The target is the bacterial endoribonuclease YbeY.

Target sequence: MTNEITVHVIDKKFETLKNPVRKQVLEILAVLKKEGYAIDVLLLGNRKMRSLNKRYREKDASTNVLSFEEPKQFVYPAGTAKRKGEIYLNPDMSSDWWIKRSKKKAEEFLDIRFLLVHGVLHLFGYDHIEDGDATKMERKEIAIIKLLNK

Starting minibinder sequence: MTEEEKEEVKERFKEKLSELLKELGYGEEDKEFLVELMFDVQYESYVKLGLTKDKIVEYLIIDTRSFLEQIKKQ

This is the structural model for those sequences.
């Protein structure tokens, strides 16, 4: 059963990222040996991500990825991919240095790869803060990045 | 679904969203922001799944409530 990744370009400047992001999430799921899931990825800009943080998070935390699990009460037709949730991604990154100083598309896309790995792991519940899982999640992220580099 | 049916669902979502936002203590700026985020992203997916207009509105409201609950915890 295949994975279904839909990328929504909320800020039009990210239109060229639509296909690379979709393919990258599919590859991450393959590395994780996850099949039959549906995930939506929303590409927001700095302005909208900051608005989300300001409106709803009351945190002075800088983040460029958020994850939202699908509500459990939803019922879907048999044979459809199981909807896992959404990843909100800010490819704009607030730091001009890494975007403007990256002279290769691969280096820029690698930063997005890390954010996508983080978002996917979050959707699958790898971010258990209460038991020190931050270190376990970091190790898992590094392992996935190494596999994606092969 | 037609564009006319999409607009009907969107207006019905907006009406129920207003009720939800009042319940949760949010304002009209939040309504416009959330319609742009929630409706345009999820509507096409729910249509592809064959959901009825009533179910799409129901799921969009549940999505929005869930989004607001989850984002506070991140």
């Amino acid at each position: 059963m295949t994975n279904e990744i839909t990328v929504h370009v909320i800020d039009k400047k990210f239109e060229t990222l639509k296909n690379p992001v979709r393919k990258q999430v599919l590859e991450i799921l393959a590395v994780l040996k996850k099949e039959g899931y549906a995930i939506d990825v929303l590409l927001l800009g700095n302005r909208k991500m900051r608005s989300l943080n300001k409106r709803y998070r009351e945190k002075d935390a800088s983040t460029n990825v958020l994850s939202f699990e699908e509500p459990k009460q939803f019922v879907y037709p048999a044979g459809t991919a199981k909807r896992k949730g959404e990843i909100y991604l800010n490819p704009d990154m607030s730091s001009d240095w890494w975007i403007k100083r990256s002279k290769k598309k691969a280096e820029e896309f690698l930063d997005i790869r890390f954010l996508l790995v983080h978002g996917v792991l979050h959707l699958f519940g790898y971010d258990h803060i209460e038991d020190g899982d931050a270190t376990k999640m970091e190790r898992k992220e590094i392992a996935i990045i190494k596999l994606l580099n092969k | 679904m037609t564009e006319e049916e999409k607009e009907e669902v969107k207006e019905r979502f907006k009406e129920k969203l207003s009720e939800l936002l009042k319940e949760l203590g949010y304002g009209e700026e939040d309504k416009e922001f959330l319609v742009e985020l929630m409706f345009d992203v999820q509507y096409e997916s729910y249509v592809k799944l064959g959901l009825t207009k009533d179910k799409i509105v129901e799921y969009l409201i549940i999505d929005t409530r869930s989004f607001l609950e989850q984002i506070k915890k991140q």

All structures and binding outcomes here are predictions drawn from modeled interfaces, not measurements.

## Variant 1: Q70N

When Q70N was modeled, the complex with the target was destabilized. Gln70, in the binder's third helix, had rested against target Phe68 and hydrogen bonded to the backbone of target Glu69. Asparagine carries the same amide on a shorter side chain, and it lost the hydrogen bond and only grazed the ring, so the problem was probably reach. The starting design remained the baseline.

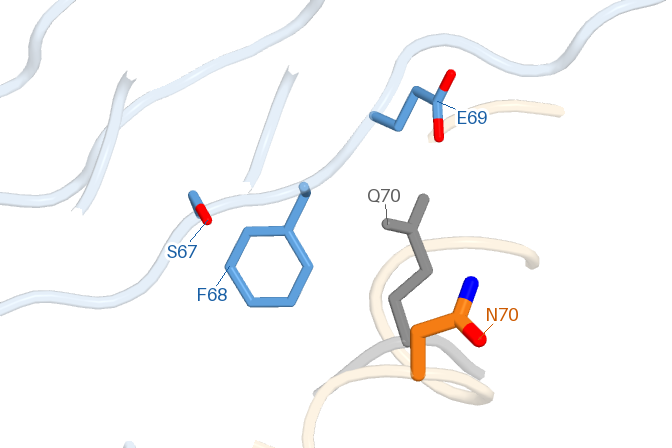
Q70N, with the old side chain in gray, the new one in orange, and target Ser67, Phe68 and Glu69 in blue. These views use one predicted model apiece and draw its polar contacts as dashes; the discussion ignores those that don't recur across predictions.

## Variant 2: I71L

Relative to the baseline, I71L did essentially nothing to predicted binding. Binder Ile71, also in the third helix, sat among target Leu52, Tyr56, Arg57, Leu66 and Phe68. Leucine let go of Leu66, kept the rest and added a backbone hydrogen bond to Arg57. Either hydrophobic shape seemed acceptable, and the swap was not kept.

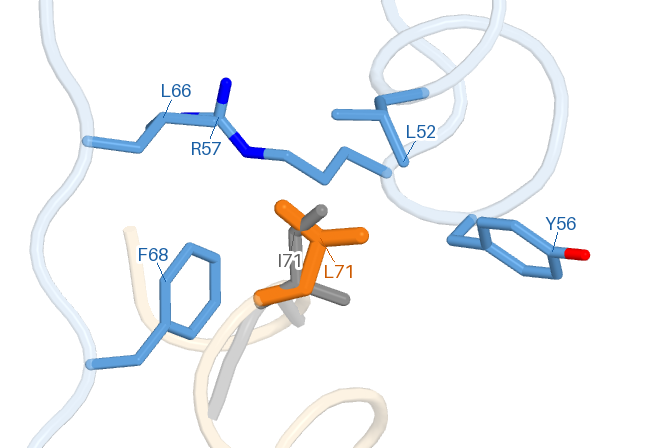
I71L among target Leu52, Tyr56, Arg57, Leu66 and Phe68.

## Variant 3: F33Y

The F33Y swap left predicted binding as it was. Phe33, in the binder's second helix, lay against a target helix at Ser51, Leu52, Arg55 and Tyr56. Tyrosine covered the same residues, and its hydroxyl found no hydrogen bond on the target, which may be why it added nothing. Phenylalanine stayed.

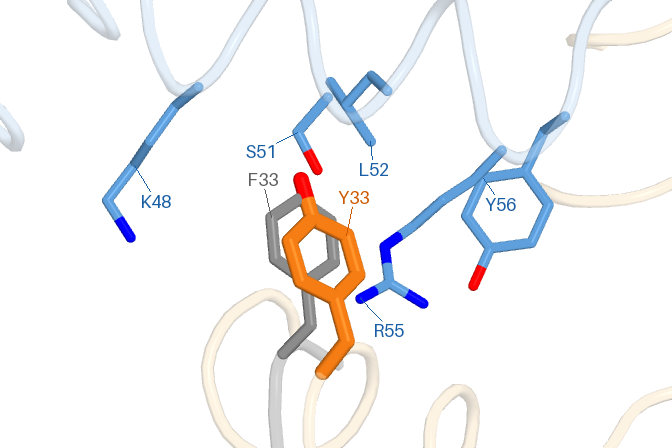
F33Y beside target Ser51, Leu52, Arg55 and Tyr56.

## Variant 4: E36Q

Compared with the baseline, E36Q produced equivalent computed binding. The salt bridge from Glu36, in the binder's second helix, to target Lys48 became a hydrogen bond from a neutral amide. The charge apparently counted for little, as often happens when water competes for an ion pair. The baseline was unchanged.

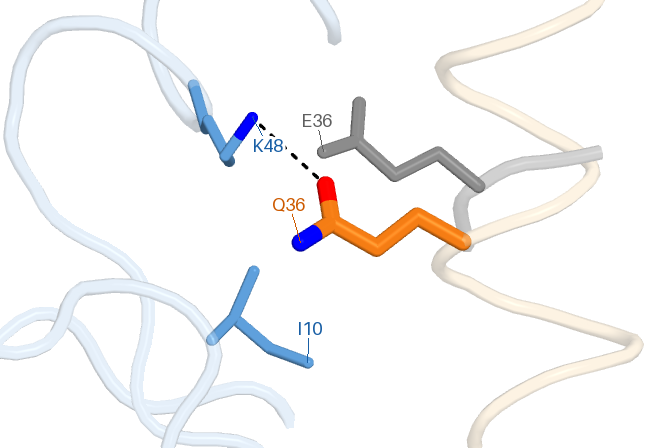
E36Q with target Ile10 and Lys48.

## Variant 5: L49M

Modeling L49M left the stability of the complex unaffected. Leu49, late in the binder's second helix, touched target Tyr76 and Thr80. The more flexible methionine kept Tyr76 and exchanged Thr80 for Arg83 in the same target loop. It looked like an even trade, and leucine was retained.

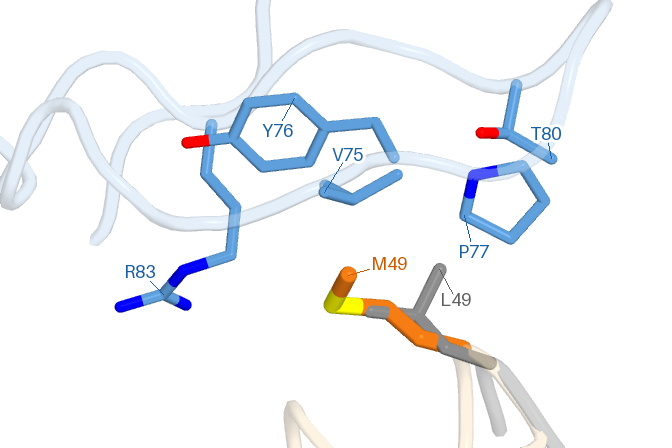
L49M near target Tyr76, Thr80 and Arg83.

## Variant 6: V41L

The V41L variant made essentially no difference to predicted binding. From the middle of the second helix, binder Val41 met the target's strands at His8 and Leu42. Leucine held both and also reached target Glu86, but a hydrocarbon has little to offer a carboxylate, which could explain the lack of gain. The swap was set aside.

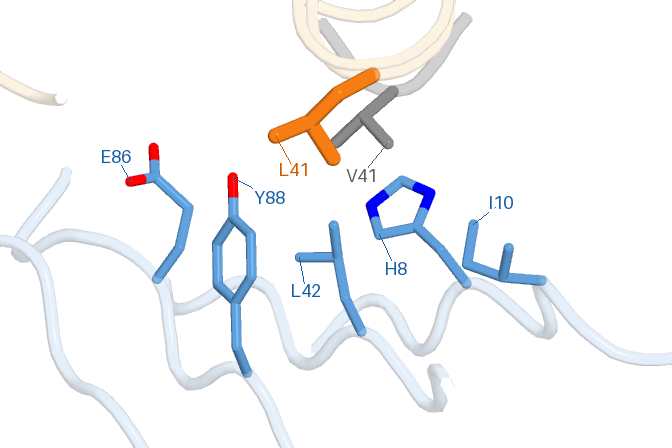
V41L facing target His8, Leu42 and Glu86.

## Variant 7: I62E

I62E left computed binding where it stood. Ile62, in the binder's third helix, lay along target Pro71, Gln73 and Phe74, whereas glutamate kept only Phe74. Trading a hydrophobic side chain for a charged one with less packing might have been costly, and the contacts do not explain why it was tolerated. Isoleucine stayed.

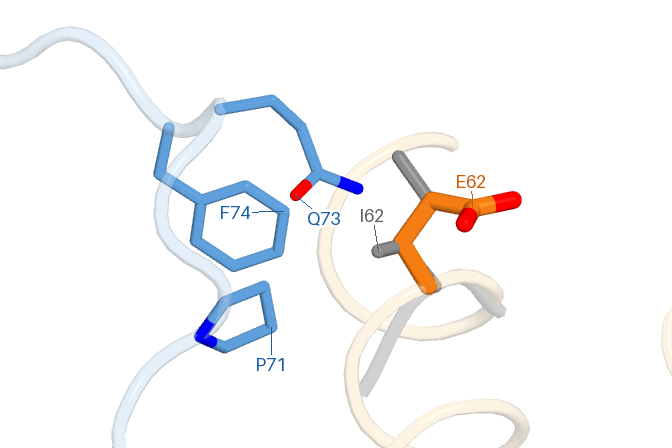
I62E alongside target Pro71, Gln73 and Phe74.

## Variant 8: Q74L

Set against the baseline, Q74L gave equivalent predicted binding. The binder's terminal Gln74 touched target Leu66 and hydrogen bonded to the backbone of target Ser67. Leucine gave up that bond but added packing against target Arg57 and Phe68, while its backbone hydrogen bond to Arg57 persisted. The gain plausibly offset the loss, and the swap was not adopted.

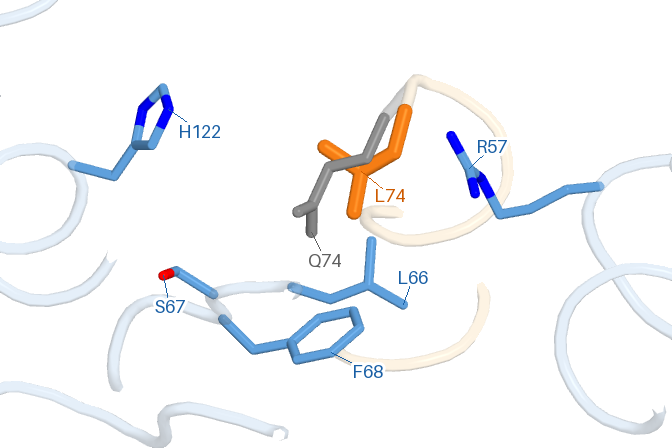
Q74L with target Arg57, Leu66, Ser67 and Phe68.

## Variant 9: D30L

When D30L was modeled, the complex became less stable. Asp30, at the start of the binder's second helix, had formed a salt bridge with target Arg55 and a hydrogen bond with target Tyr56. Leucine merely leaned on them, and binder Phe33 lost touch with target Ser51 and Arg55. The cost may have come from putting hydrophobic bulk at a polar site and disturbing a neighbor. Aspartate was retained.

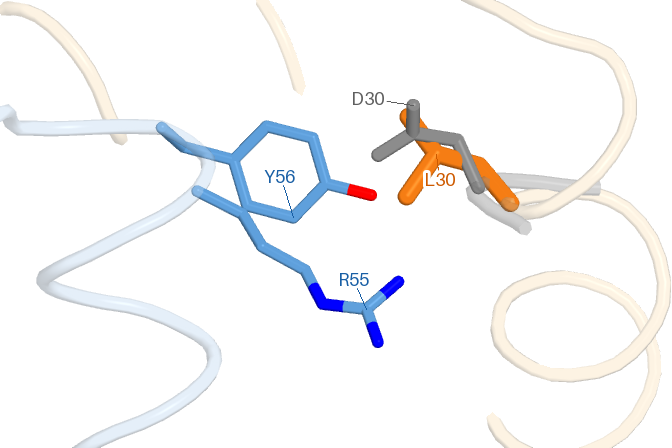
D30L next to target Arg55 and Tyr56.

## Variant 10: Q42K

Relative to the baseline, the Q42K variant improved predicted binding. Gln42, in the binder's second helix, had hydrogen bonded to target Arg83 and Glu86. Lysine lay against Glu86 and made a salt bridge with it. That pairing apparently outweighed both the nearby positive charge of Arg83 and a lost contact between binder Phe67 and target Tyr56. This variant became the baseline.

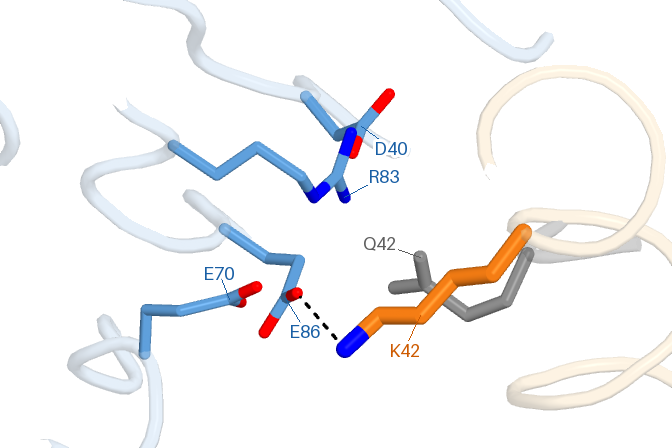
Q42K among target Asp40, Glu70, Arg83 and Glu86.

## Variant 11: E36S

On the new baseline, E36S left predicted binding as it was. Serine lost the salt bridge from binder Glu36 to target Lys48 and made no lasting contact of its own, while binder Phe67 regained target Tyr56. Together with E36Q, this suggested that the bridge was dispensable. The swap was not carried forward.

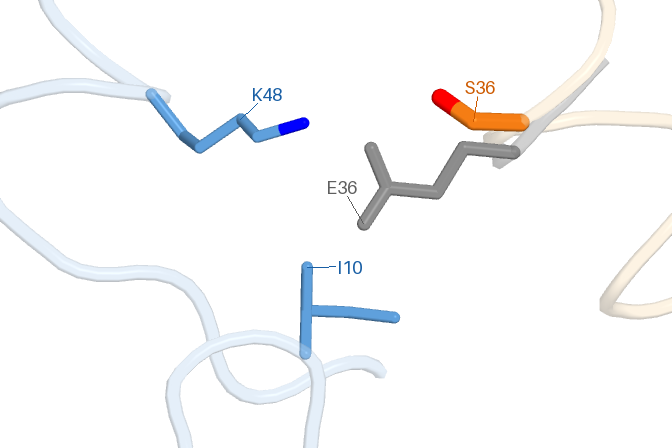
E36S with target Ile10 and Lys48.

## Variant 12: L37F

L37F produced modeled binding equivalent to the baseline's. Leu37, in the binder's second helix, touched target Tyr88, and phenylalanine spread further, onto target Leu42, Leu44 and Leu52. Binder Phe67 lost its own contact with Leu52, however, so the larger ring may partly have redistributed the packing. Leucine stayed.

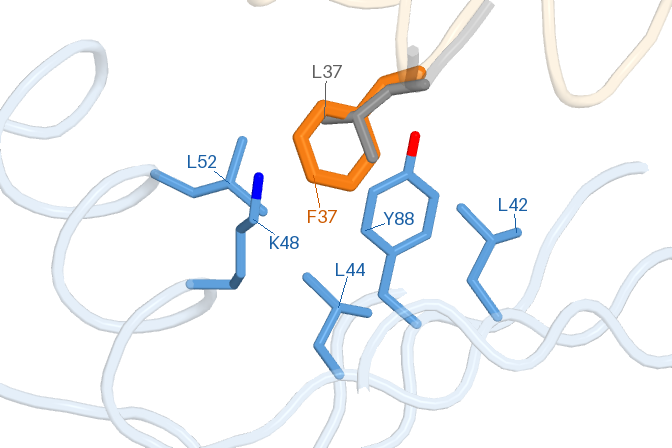
L37F amid target Leu42, Leu44, Leu52 and Tyr88.

## Variant 13: D30S

With D30S, the modeled complex was about as stable as before. Serine only brushed target Arg55 and Tyr56, giving up the salt bridge and hydrogen bond of binder Asp30. Those bonds therefore seemed inessential, and the earlier penalty for leucine more likely reflected its bulk or hydrophobicity, although the two swaps were made on different baselines. Aspartate remained.

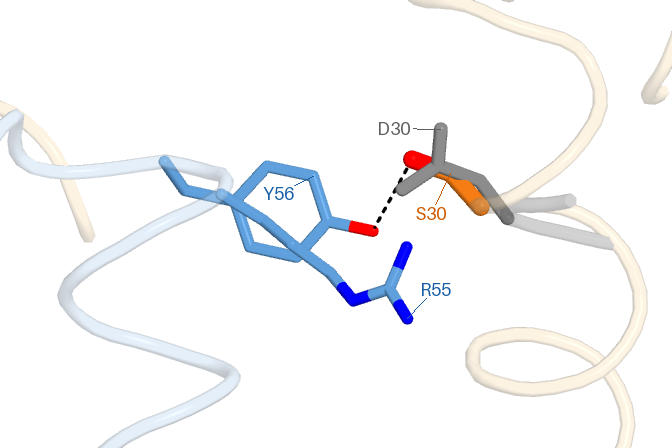
D30S next to target Arg55 and Tyr56.

## Variant 14: F33Y with Lys42

Repeated on the baseline carrying Lys42, F33Y did essentially nothing to predicted binding. Binder Phe33 here contacted target Lys48, Ser51, Leu52, Arg55 and Tyr56, and tyrosine kept only Arg55. The contacts do not explain how so much packing could go without a penalty. The baseline stood.

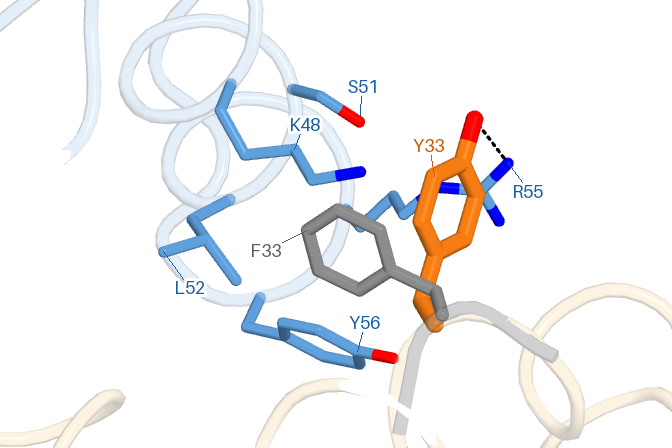
F33Y beside target Lys48, Ser51, Leu52, Arg55 and Tyr56.

## Variant 15: D63P

The D63P swap greatly weakened predicted binding. Asp63, in the binder's third helix, touched target Phe74 and sat close to the like charges of target Glu70 and Glu86. Proline removed that repulsion and met target Pro71 as well as Phe74, so the contacts alone do not account for the drop. The likely cause was the backbone, since proline lacks the amide hydrogen a helix needs and tends to kink it. The swap was discarded.

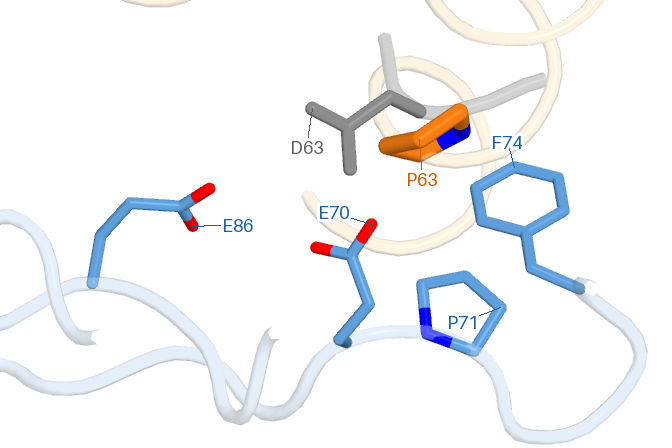
D63P near target Glu70, Pro71, Phe74 and Glu86.

## Variant 16: I71L with Lys42

Compared with the baseline carrying Lys42, I71L again produced equivalent computed binding. As before, leucine kept the isoleucine's contacts with target Leu52, Tyr56, Arg57 and Phe68 and lost Leu66, so touching Leu66 from here appeared optional. Isoleucine was retained.

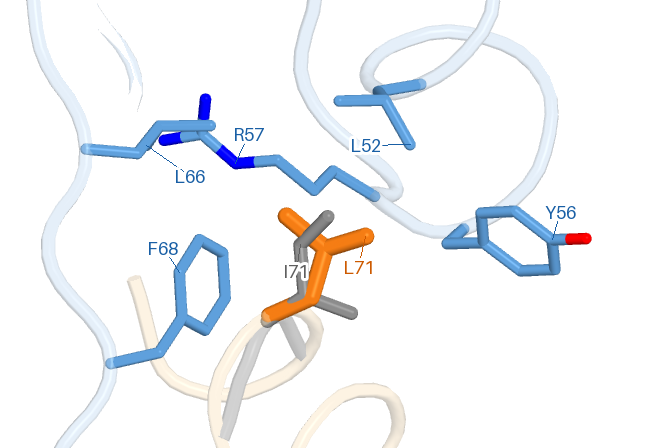
I71L among target Leu52, Tyr56, Arg57, Leu66 and Phe68.

## Variant 17: I71T

When I71T was modeled, the stability of the complex was unaffected. The smaller, more polar threonine lost target Leu52, Tyr56 and Leu66, kept Arg57 and Phe68, and made a backbone hydrogen bond to Arg57. Its neighbors may have compensated, as binder Phe67 gained packing against target Tyr56 and binder Gln70 against target Glu69. The baseline did not change.

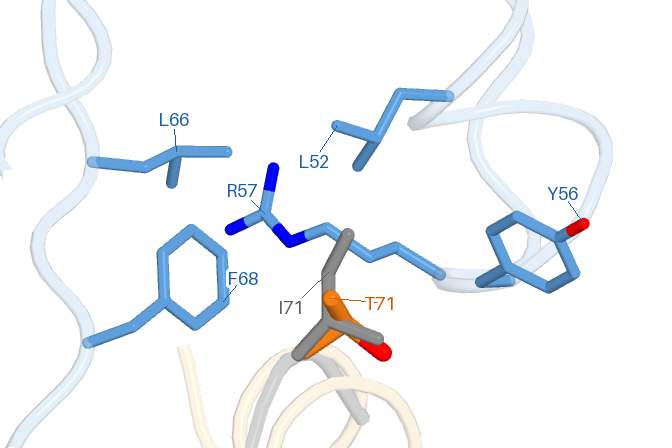
I71T among target Leu52, Tyr56, Arg57, Leu66 and Phe68.

## Variant 18: D63L

Relative to the baseline, D63L improved predicted binding. Leucine removed the binder's negative charge from beside target Glu70 and Glu86, kept target Phe74 and added target Pro71. Proline had made the same contacts, so the difference was probably that leucine sits comfortably in a helix.

Elsewhere, binder Lys42 gained a salt bridge with target Asp40, binder Glu29 gained one with target Arg55, and binder Asp30 let go of target Tyr56. These shifts may have shared in the effect. The swap joined Q42K in the baseline.

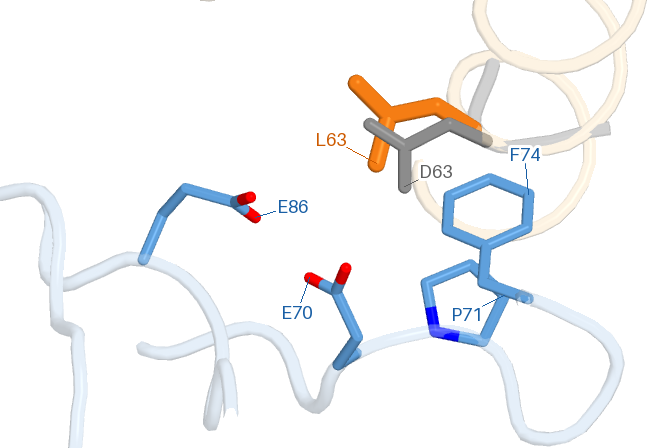
D63L near target Glu70, Pro71, Phe74 and Glu86.

## Variant 19: L63Y

L63Y sharply weakened predicted binding. Tyrosine stayed against target Phe74 but left Pro71 and reached target Glu86, to which it hydrogen bonded. Binder Lys42 stopped packing against that glutamate, and the bridge from binder Glu29 to target Arg55 disappeared. The ring was probably too large for the site and crowded the lysine, a cost its hydrogen bond did not repay. Leucine stayed.

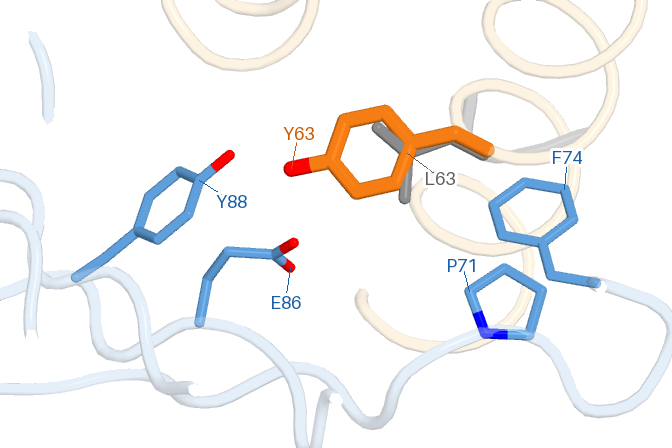
L63Y with target Pro71, Phe74, Glu86 and Tyr88.

## The resulting design

The best design was variant 18, carrying Q42K and D63L. It was predicted to bind far better than the starting design, and its interface was modeled with confidence.

Final sequence: MTEEEKEEVKERFKEKLSELLKELGYGEEDKEFLVELMFDVKYESYVKLGLTKDKIVEYLIILTRSFLEQIKKQ

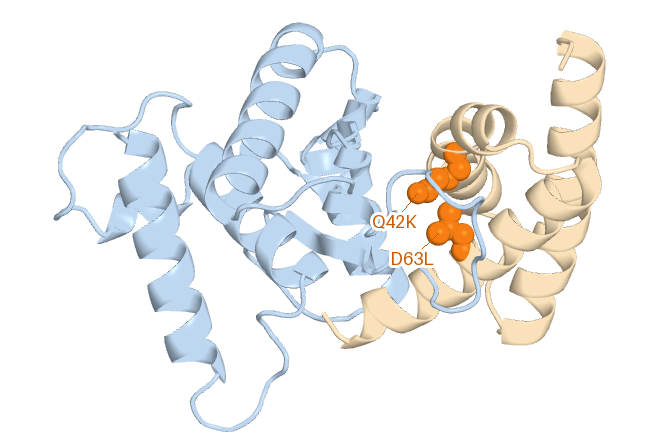
The whole final complex, with the target in pale blue, the binder in pale orange, and the side chains changed by Q42K and D63L as orange spheres.

## What YbeY wants from a binder

Above all, the predictions favored a binder suited to the acidic patch of target Asp40, Glu70 and Glu86. That meant a lysine at binder position 42 to pair with the carboxylates, and a medium-sized, helix-friendly hydrophobic residue at 63 to rest on target Pro71 and Phe74. They also favored glutamine at binder position 70, long enough to reach the backbone of target Glu69, and a small polar residue at 30.

Around these lay broad hydrophobic and aromatic packing. Binder positions 33, 37, 41, 49, 62 and 71 tolerated the swaps tried without gaining from them, as did the polar residues at 36 and 74. Binder Tyr59 and Phe67 lay against target aromatic rings but were never varied, so their importance remained untested.

The predictions argued against an acid, a proline or a bulky tyrosine at binder position 63, a shortened amide at 70, and a leucine at 30. Extra contacts alone were no reliable guide, and the modeled gains came where charge suited the target while size and backbone preference still suited the site.